Researcher: The target is an Activator of Hsp90 ATPase 1 family protein from the Terrabacteria group.

Target sequence: MNKATVIARPSEQNIIIERVFDAPRDKVFAAMTQKDKIEQWWIGPGYDVHVERLDVRDGGSWKFVQRNKEGHEFSFHGVFHYISPECIIQTTEFDGLPESGHVGLEKMELFDLGNGKTKLISTGTFMSVADRDGMLQSGMEEGMQQTYARLDEVLQEMK

Starting minibinder: SEEELIKVLKQFFSYQFHIFVYIFPVFLKKYRKDKKNGKVSGEQEEKYKQFKEIMSIIAKDYLDSLQ

Folding the sequences together gives this model.
Amino acid sequence: MNKATVIARPSEQNIIIERVFDAPRDKVFAAMTQKDKIEQWWIGPGYDVHVERLDVRDGGSWKFVQRNKEGHEFSFHGVFHYISPECIIQTTEFDGLPESGHVGLEKMELFDLGNGKTKLISTGTFMSVADRDGMLQSGMEEGMQQTYARLDEVLQEMK
Amino acid sequence: SEEELIKVLKQFFSYQFHIFVYIFPVFLKKYRKDKKNGKVSGEQEEKYKQFKEIMSIIAKDYLDSLQ
């Protein structure tokens, strides 16, 4: 069973996540960058995910909208600062926050392990230690493991 | 209550929501402090009201999905 490892040091503004996927690197990259794949694993309970914008290139923007059956919605958006088959650097901001400037910066590195396996190292950097600490103290790991488990399912179907 | 709301939201969300759900208590604490100190404009109060409203809808949808 694949499980992510979370690394965070006191007083730093980052969270590092390492996870192995049982899929080749090109499939992991495709699942992270294709609309129809993202809509399958990015979902939260009770919401459908719609990729409204997805321009997978340096400087391209993205926006994912979650909508329930009653039409209530919330969204995230960001910008890709670097895109390659082995490295994605992007920003993320939730559109529902009462003030701007709480932007996450994420570097996702994909390493080919051979034998149809890929290692992800994701470095998330926050605007403040308080933002980072809040993320850690919230129990984020359970949600993260669930999200990557859904990604495993998508990757298995791509085989 | 805000505590109940936070508890439900922590159980709902995927990793990509992590920045928001997990700093929600931080925003509430900051807002309460700023309001006590008279530092909250009418515009900020309205944004905070909208923020709480959307979070309440999300929490309600999650609770309903458990039925």

Modeller: All structures and binding effects here are computed estimates, untested by experiment.

Researcher: What does F12L do, in the loop after the binder's first helix?

Modeller: It is predicted to impair binding. Phe12 rests against the target's Pro45 and Tyr47, whereas the leucine variant cannot be placed reliably, leaving the cause uncertain. The starting design stays.

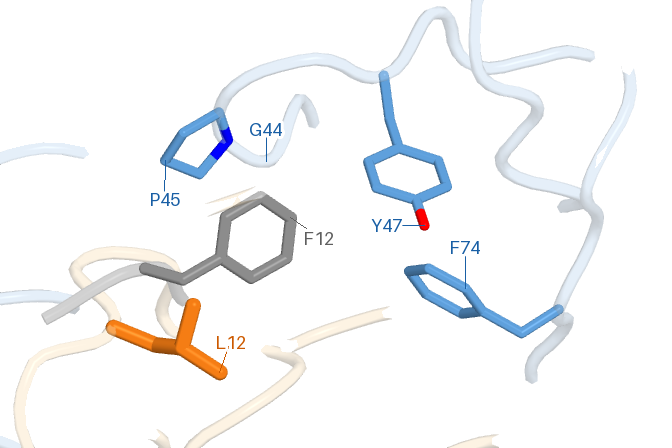
F12L, with the old side chain gray, the new one orange, and target residues Gly44, Pro45, Tyr47 and Phe74 blue. Throughout, dashed lines are the polar contacts of just the one model drawn; some don't hold up in repeat predictions, and the text doesn't count them.

Researcher: And F20P, in the second helix?

Modeller: It scores level with the start and is not kept. Phe20 lies against the target's Phe94, while proline only grazes target Met135. Binder Phe17 also loses Phe94, and binder Lys30 loses its salt bridge to target Glu99, without apparent cost.

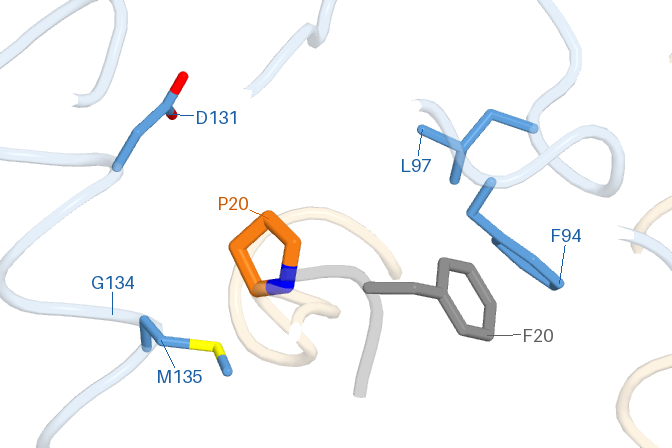
F20P beside target Phe94, Leu97 and Met135.

Researcher: What about P25L, further along that helix?

Modeller: It scores far above the start and becomes the best design so far. Pro25 has no stable target contact, but leucine meets the target's Ser138. Binder Phe13 gains contacts with target Ile43, Gly44 and Arg150, although binder Tyr15 and Phe17 lose some packing. Leucine restores the backbone NH that proline lacks, so a steadier helix may matter more than the new contact.

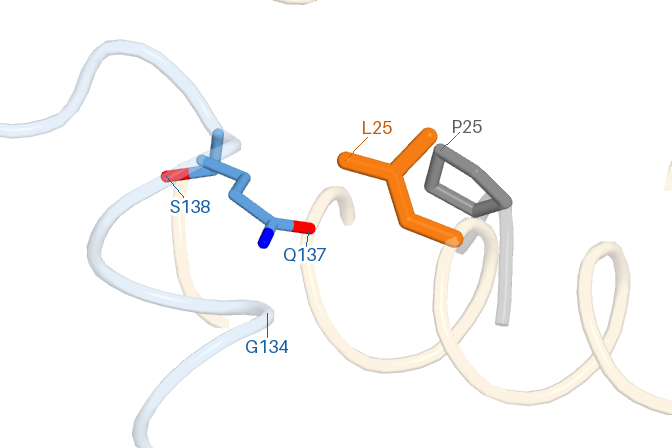
P25L beside target Gly134, Gln137 and Ser138.

Researcher: With Leu25 in place, how does the loop edit F13P fare?

Modeller: It is predicted to improve binding and is carried forward. Phe13 covers the target's Ile43, Gly44, Pro45 and Tyr47. Proline touches Pro45 and Gln146, keeping the backbone hydrogen bond to target Arg150. Its restricted backbone may hold the loop in a suitable shape, outweighing the lost aromatic surface.

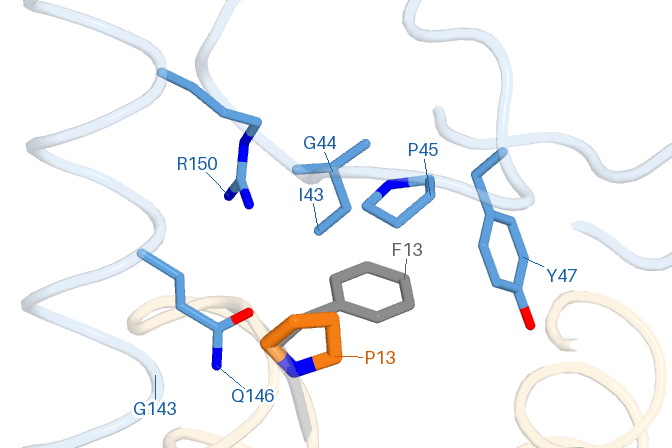
F13P among target Ile43, Pro45, Gln146 and Arg150.

Researcher: What happens when F20P is made on this background?

Modeller: Now it is predicted to bind better, and it joins the best design so far. Here Phe20 contacts the target's Phe74, Phe76 and Phe94, while proline fits against Phe94 and Leu97. Binder Gln16 gains a hydrogen bond to the backbone of target Trp42, binder Phe12 meets target Pro45, and binder Phe17 shifts from target Ile43 to Gly44. The earlier edits may seat the helix differently, so that a compact residue now suits this hydrophobic patch.

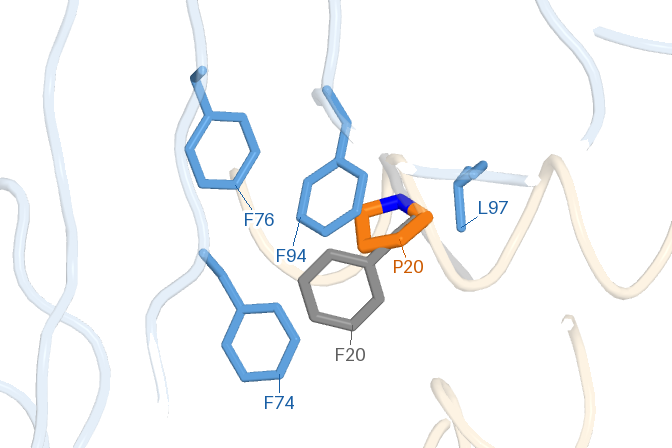
F20P beside target Phe74, Phe76, Phe94 and Leu97.

Researcher: How does Q50I, in the third helix, compare?

Modeller: Predicted binding is essentially unchanged, so Gln50 stays. Both side chains lean on the target's Pro98, suggesting that extra hydrophobicity adds little here.

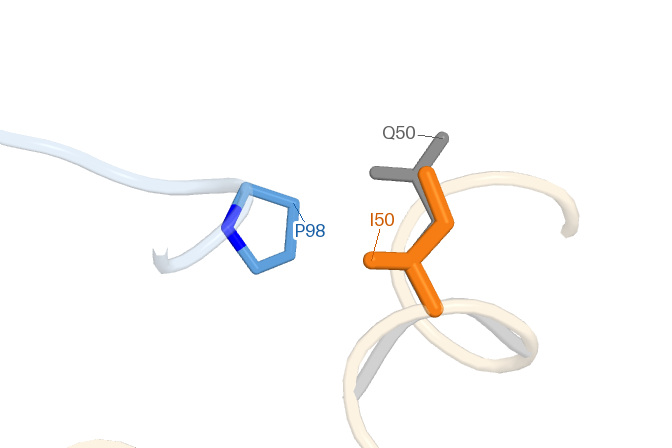
Q50I next to target Pro98.

Researcher: And Y22K, in the second helix?

Modeller: That scores below the best design so far and is dropped. Tyr22 lies across the target's Phe126, Asp131, Gly134 and Met135. Lysine keeps all but Asp131, forming no salt bridge despite their opposite charges. A flat ring probably covers this surface better than a flexible, charged chain. The contacts that binder Phe12, Gln16 and Phe17 gained with F20P also disappear.

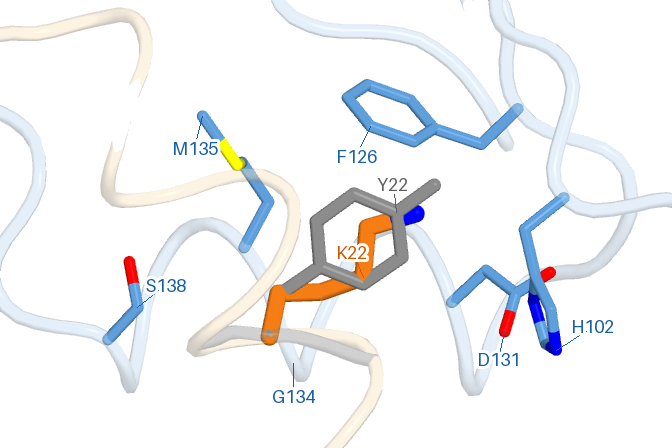
Y22K among target Phe126, Asp131, Gly134 and Met135.

Researcher: What does the loop edit S14F do?

Modeller: It scores about the same and is not adopted. Ser14 only brushes the target, while phenylalanine reaches its Trp42, Ile43, Gly44 and Gln66. Binder Gln16 loses its hydrogen bond to Trp42, however, so gains and losses may cancel.

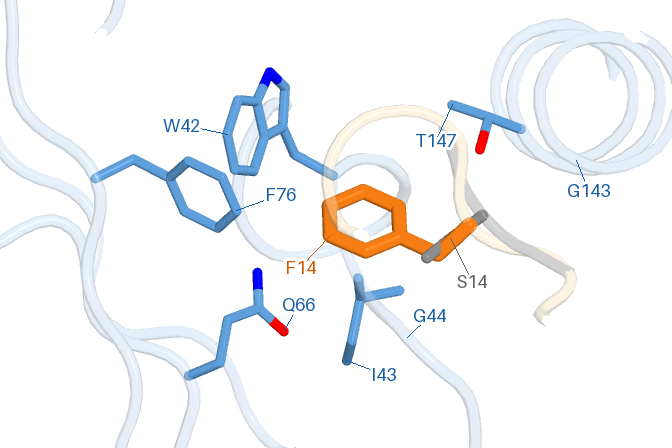
S14F near target Trp42, Ile43, Gly44 and Gln66.

Researcher: What about I23D, in the second helix?

Modeller: It is predicted to bind far worse, so Ile23 stays. Isoleucine nestles against the target's Leu97 and His102. Aspartate touches both and even adds a hydrogen bond to His102. The likely problem is the cost of stripping water from a carboxylate beside a leucine, which that bond cannot repay.

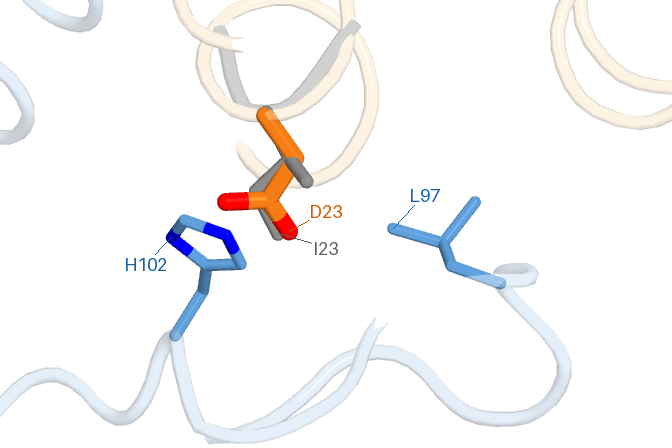
I23D beside target Leu97 and His102.

Researcher: This step returns to the loop with F12P. How does it do?

Modeller: It roughly ties with the best design so far, and Phe12 is retained. The phenyl ring sits on the target's Pro45, whereas proline only skims Pro45 and Gly143. The aromatic ring therefore seems dispensable here. Proline may compensate through loop shape where leucine does not, though those edits are made on different backgrounds.

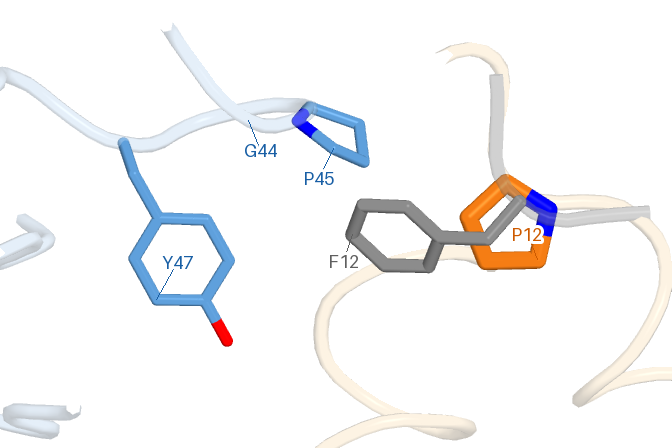
F12P near target Gly44, Pro45 and Tyr47.

Researcher: And L25H, in the second helix?

Modeller: The edit is predicted to impair binding and is set aside. Leucine's packing against target Ser138 gives way to a histidine hydrogen bond with target Gln137, while binder Lys10 loses its bond to the Gln137 backbone. Leucine favors helices more than either histidine or proline does, which could explain its advantage over both.

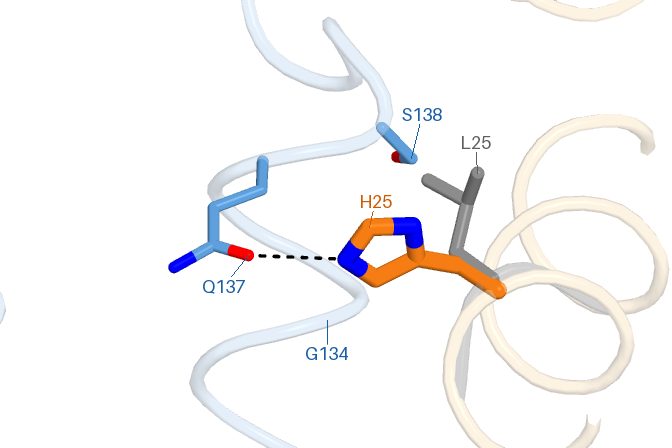
L25H beside target Gly134, Gln137 and Ser138.

Researcher: How about Q16W, near the start of that helix?

Modeller: It makes no clear difference to predicted binding, so Gln16 remains. Glutamine contacts the target's Trp42 and Phe76 and hydrogen bonds to the Trp42 backbone. Tryptophan gives up the bond but also reaches target Trp41 and Thr147, apparently an even trade.

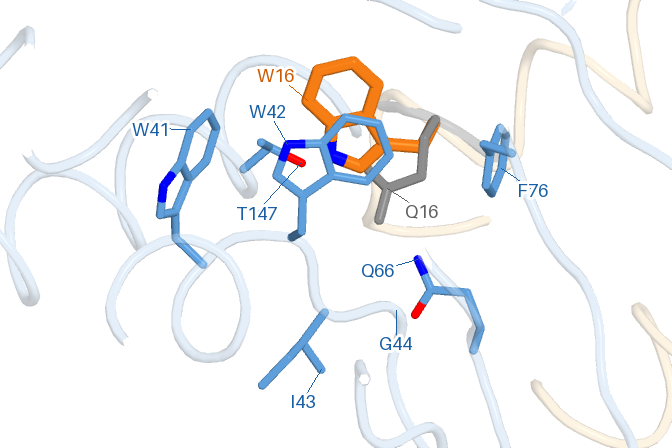
Q16W among target Trp41, Trp42, Phe76 and Thr147.

Researcher: What does S14Y do in the loop?

Modeller: It scores on a par with the best design so far and is not kept. Unlike the loosely engaged serine, tyrosine presses against the target's Ile43, Gly44 and Gln146, and its backbone hydrogen bonds to Gly143 and Gln146. Binder Lys10 and Gln16 lose their bonds to the target backbone. As with phenylalanine, a large ring seems to exchange one set of contacts for another.

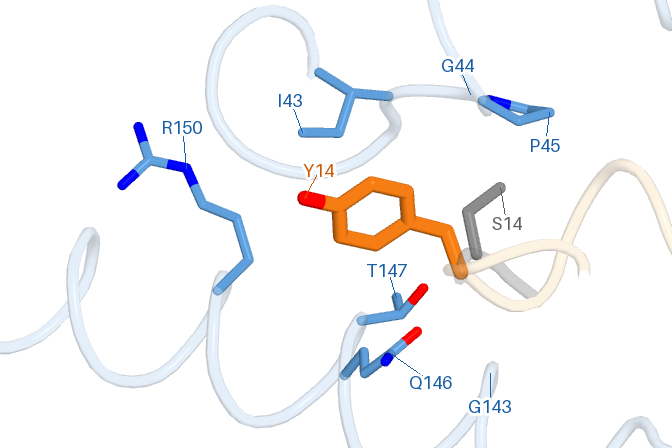
S14Y near target Ile43, Gly44, Gly143 and Gln146.

Researcher: And K10Q, in the first helix?

Modeller: The prediction hardly moves, and Lys10 stays. Either residue touches the target's Ser138 and hydrogen bonds to its Gln137 backbone, so the positive charge appears unnecessary.

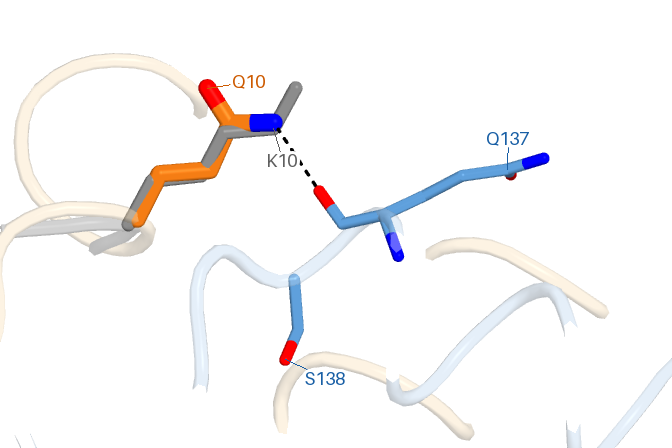
K10Q next to target Gln137 and Ser138.

Researcher: How does Q16P fare?

Modeller: It is predicted to bind about as well and is not carried forward. Proline loses glutamine's hydrogen bond but keeps the target's Trp42 and Phe76 and adds Ile43. Proline is often tolerated in a helix's first turn, which may explain why it costs nothing here yet scores poorly at binder position 25.

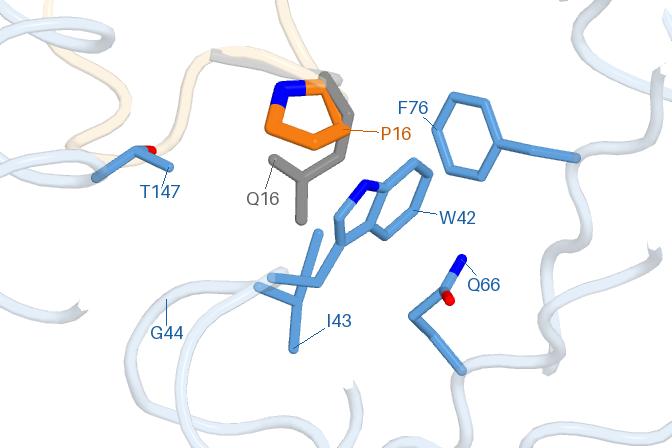
Q16P beside target Trp42, Ile43 and Phe76.

Researcher: What about F27I, further along the second helix?

Modeller: It scores much the same, so Phe27 stays. Phenylalanine scarcely reaches the target's Glu99. Isoleucine makes firmer contact, but binder Phe51 loses its own contact with Glu99, perhaps offsetting the gain.

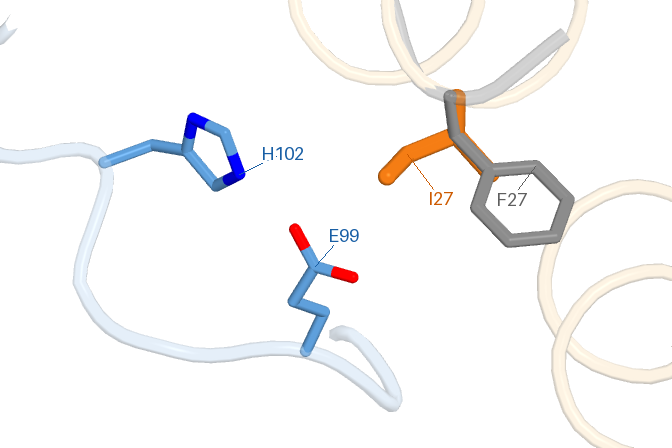
F27I near target Glu99 and His102.

Researcher: Which design is best overall?

Modeller: P25L/F13P/F20P, which is predicted to bind far better than the start and has a confidently modelled interface.

Its sequence: SEEELIKVLKQFPSYQFHIPVYIFLVFLKKYRKDKKNGKVSGEQEEKYKQFKEIMSIIAKDYLDSLQ

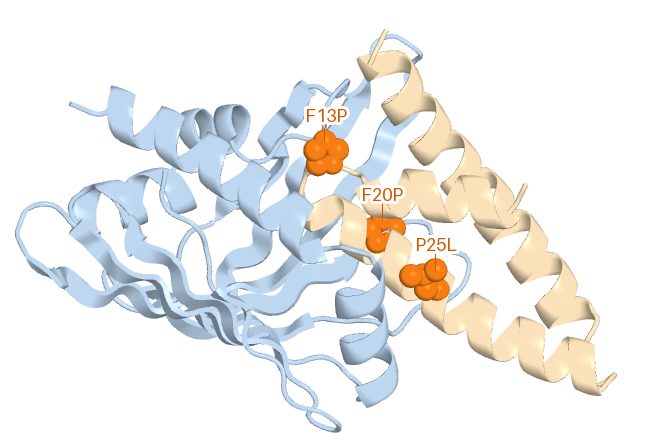
The final complex, with the target pale blue, the binder pale orange and the P25L/F13P/F20P side chains as orange spheres.

Researcher: What does this target want from a binder?

Modeller: The predictions favor a largely hydrophobic second helix: nonpolar Ile23 against target Leu97 and His102, aromatic Tyr22 over target Phe126 and Met135, and helix-forming Leu25 beside target Ser138. They favor proline at binder position 13 and, once Leu25 and Pro13 are present, at position 20.

Other modelled contacts come from unedited positions, whose preferences are unknown. Binder Tyr15 and His18 meet target Met135 and Met140, binder Phe17, Ile57 and Ile58 meet target Phe74, and binder Asp61 hydrogen bonds to target Tyr47, Asn68 and His72.

Binder positions 10, 14, 16, 27 and 50 tolerate the alternatives tried, without predicted gain. The predictions disfavor aspartate at 23 and proline at 25 most strongly, and also lysine at 22, histidine at 25 and, in the starting design, leucine at 12. An added contact or hydrogen bond is not enough by itself, because it must be weighed against what it buries and displaces.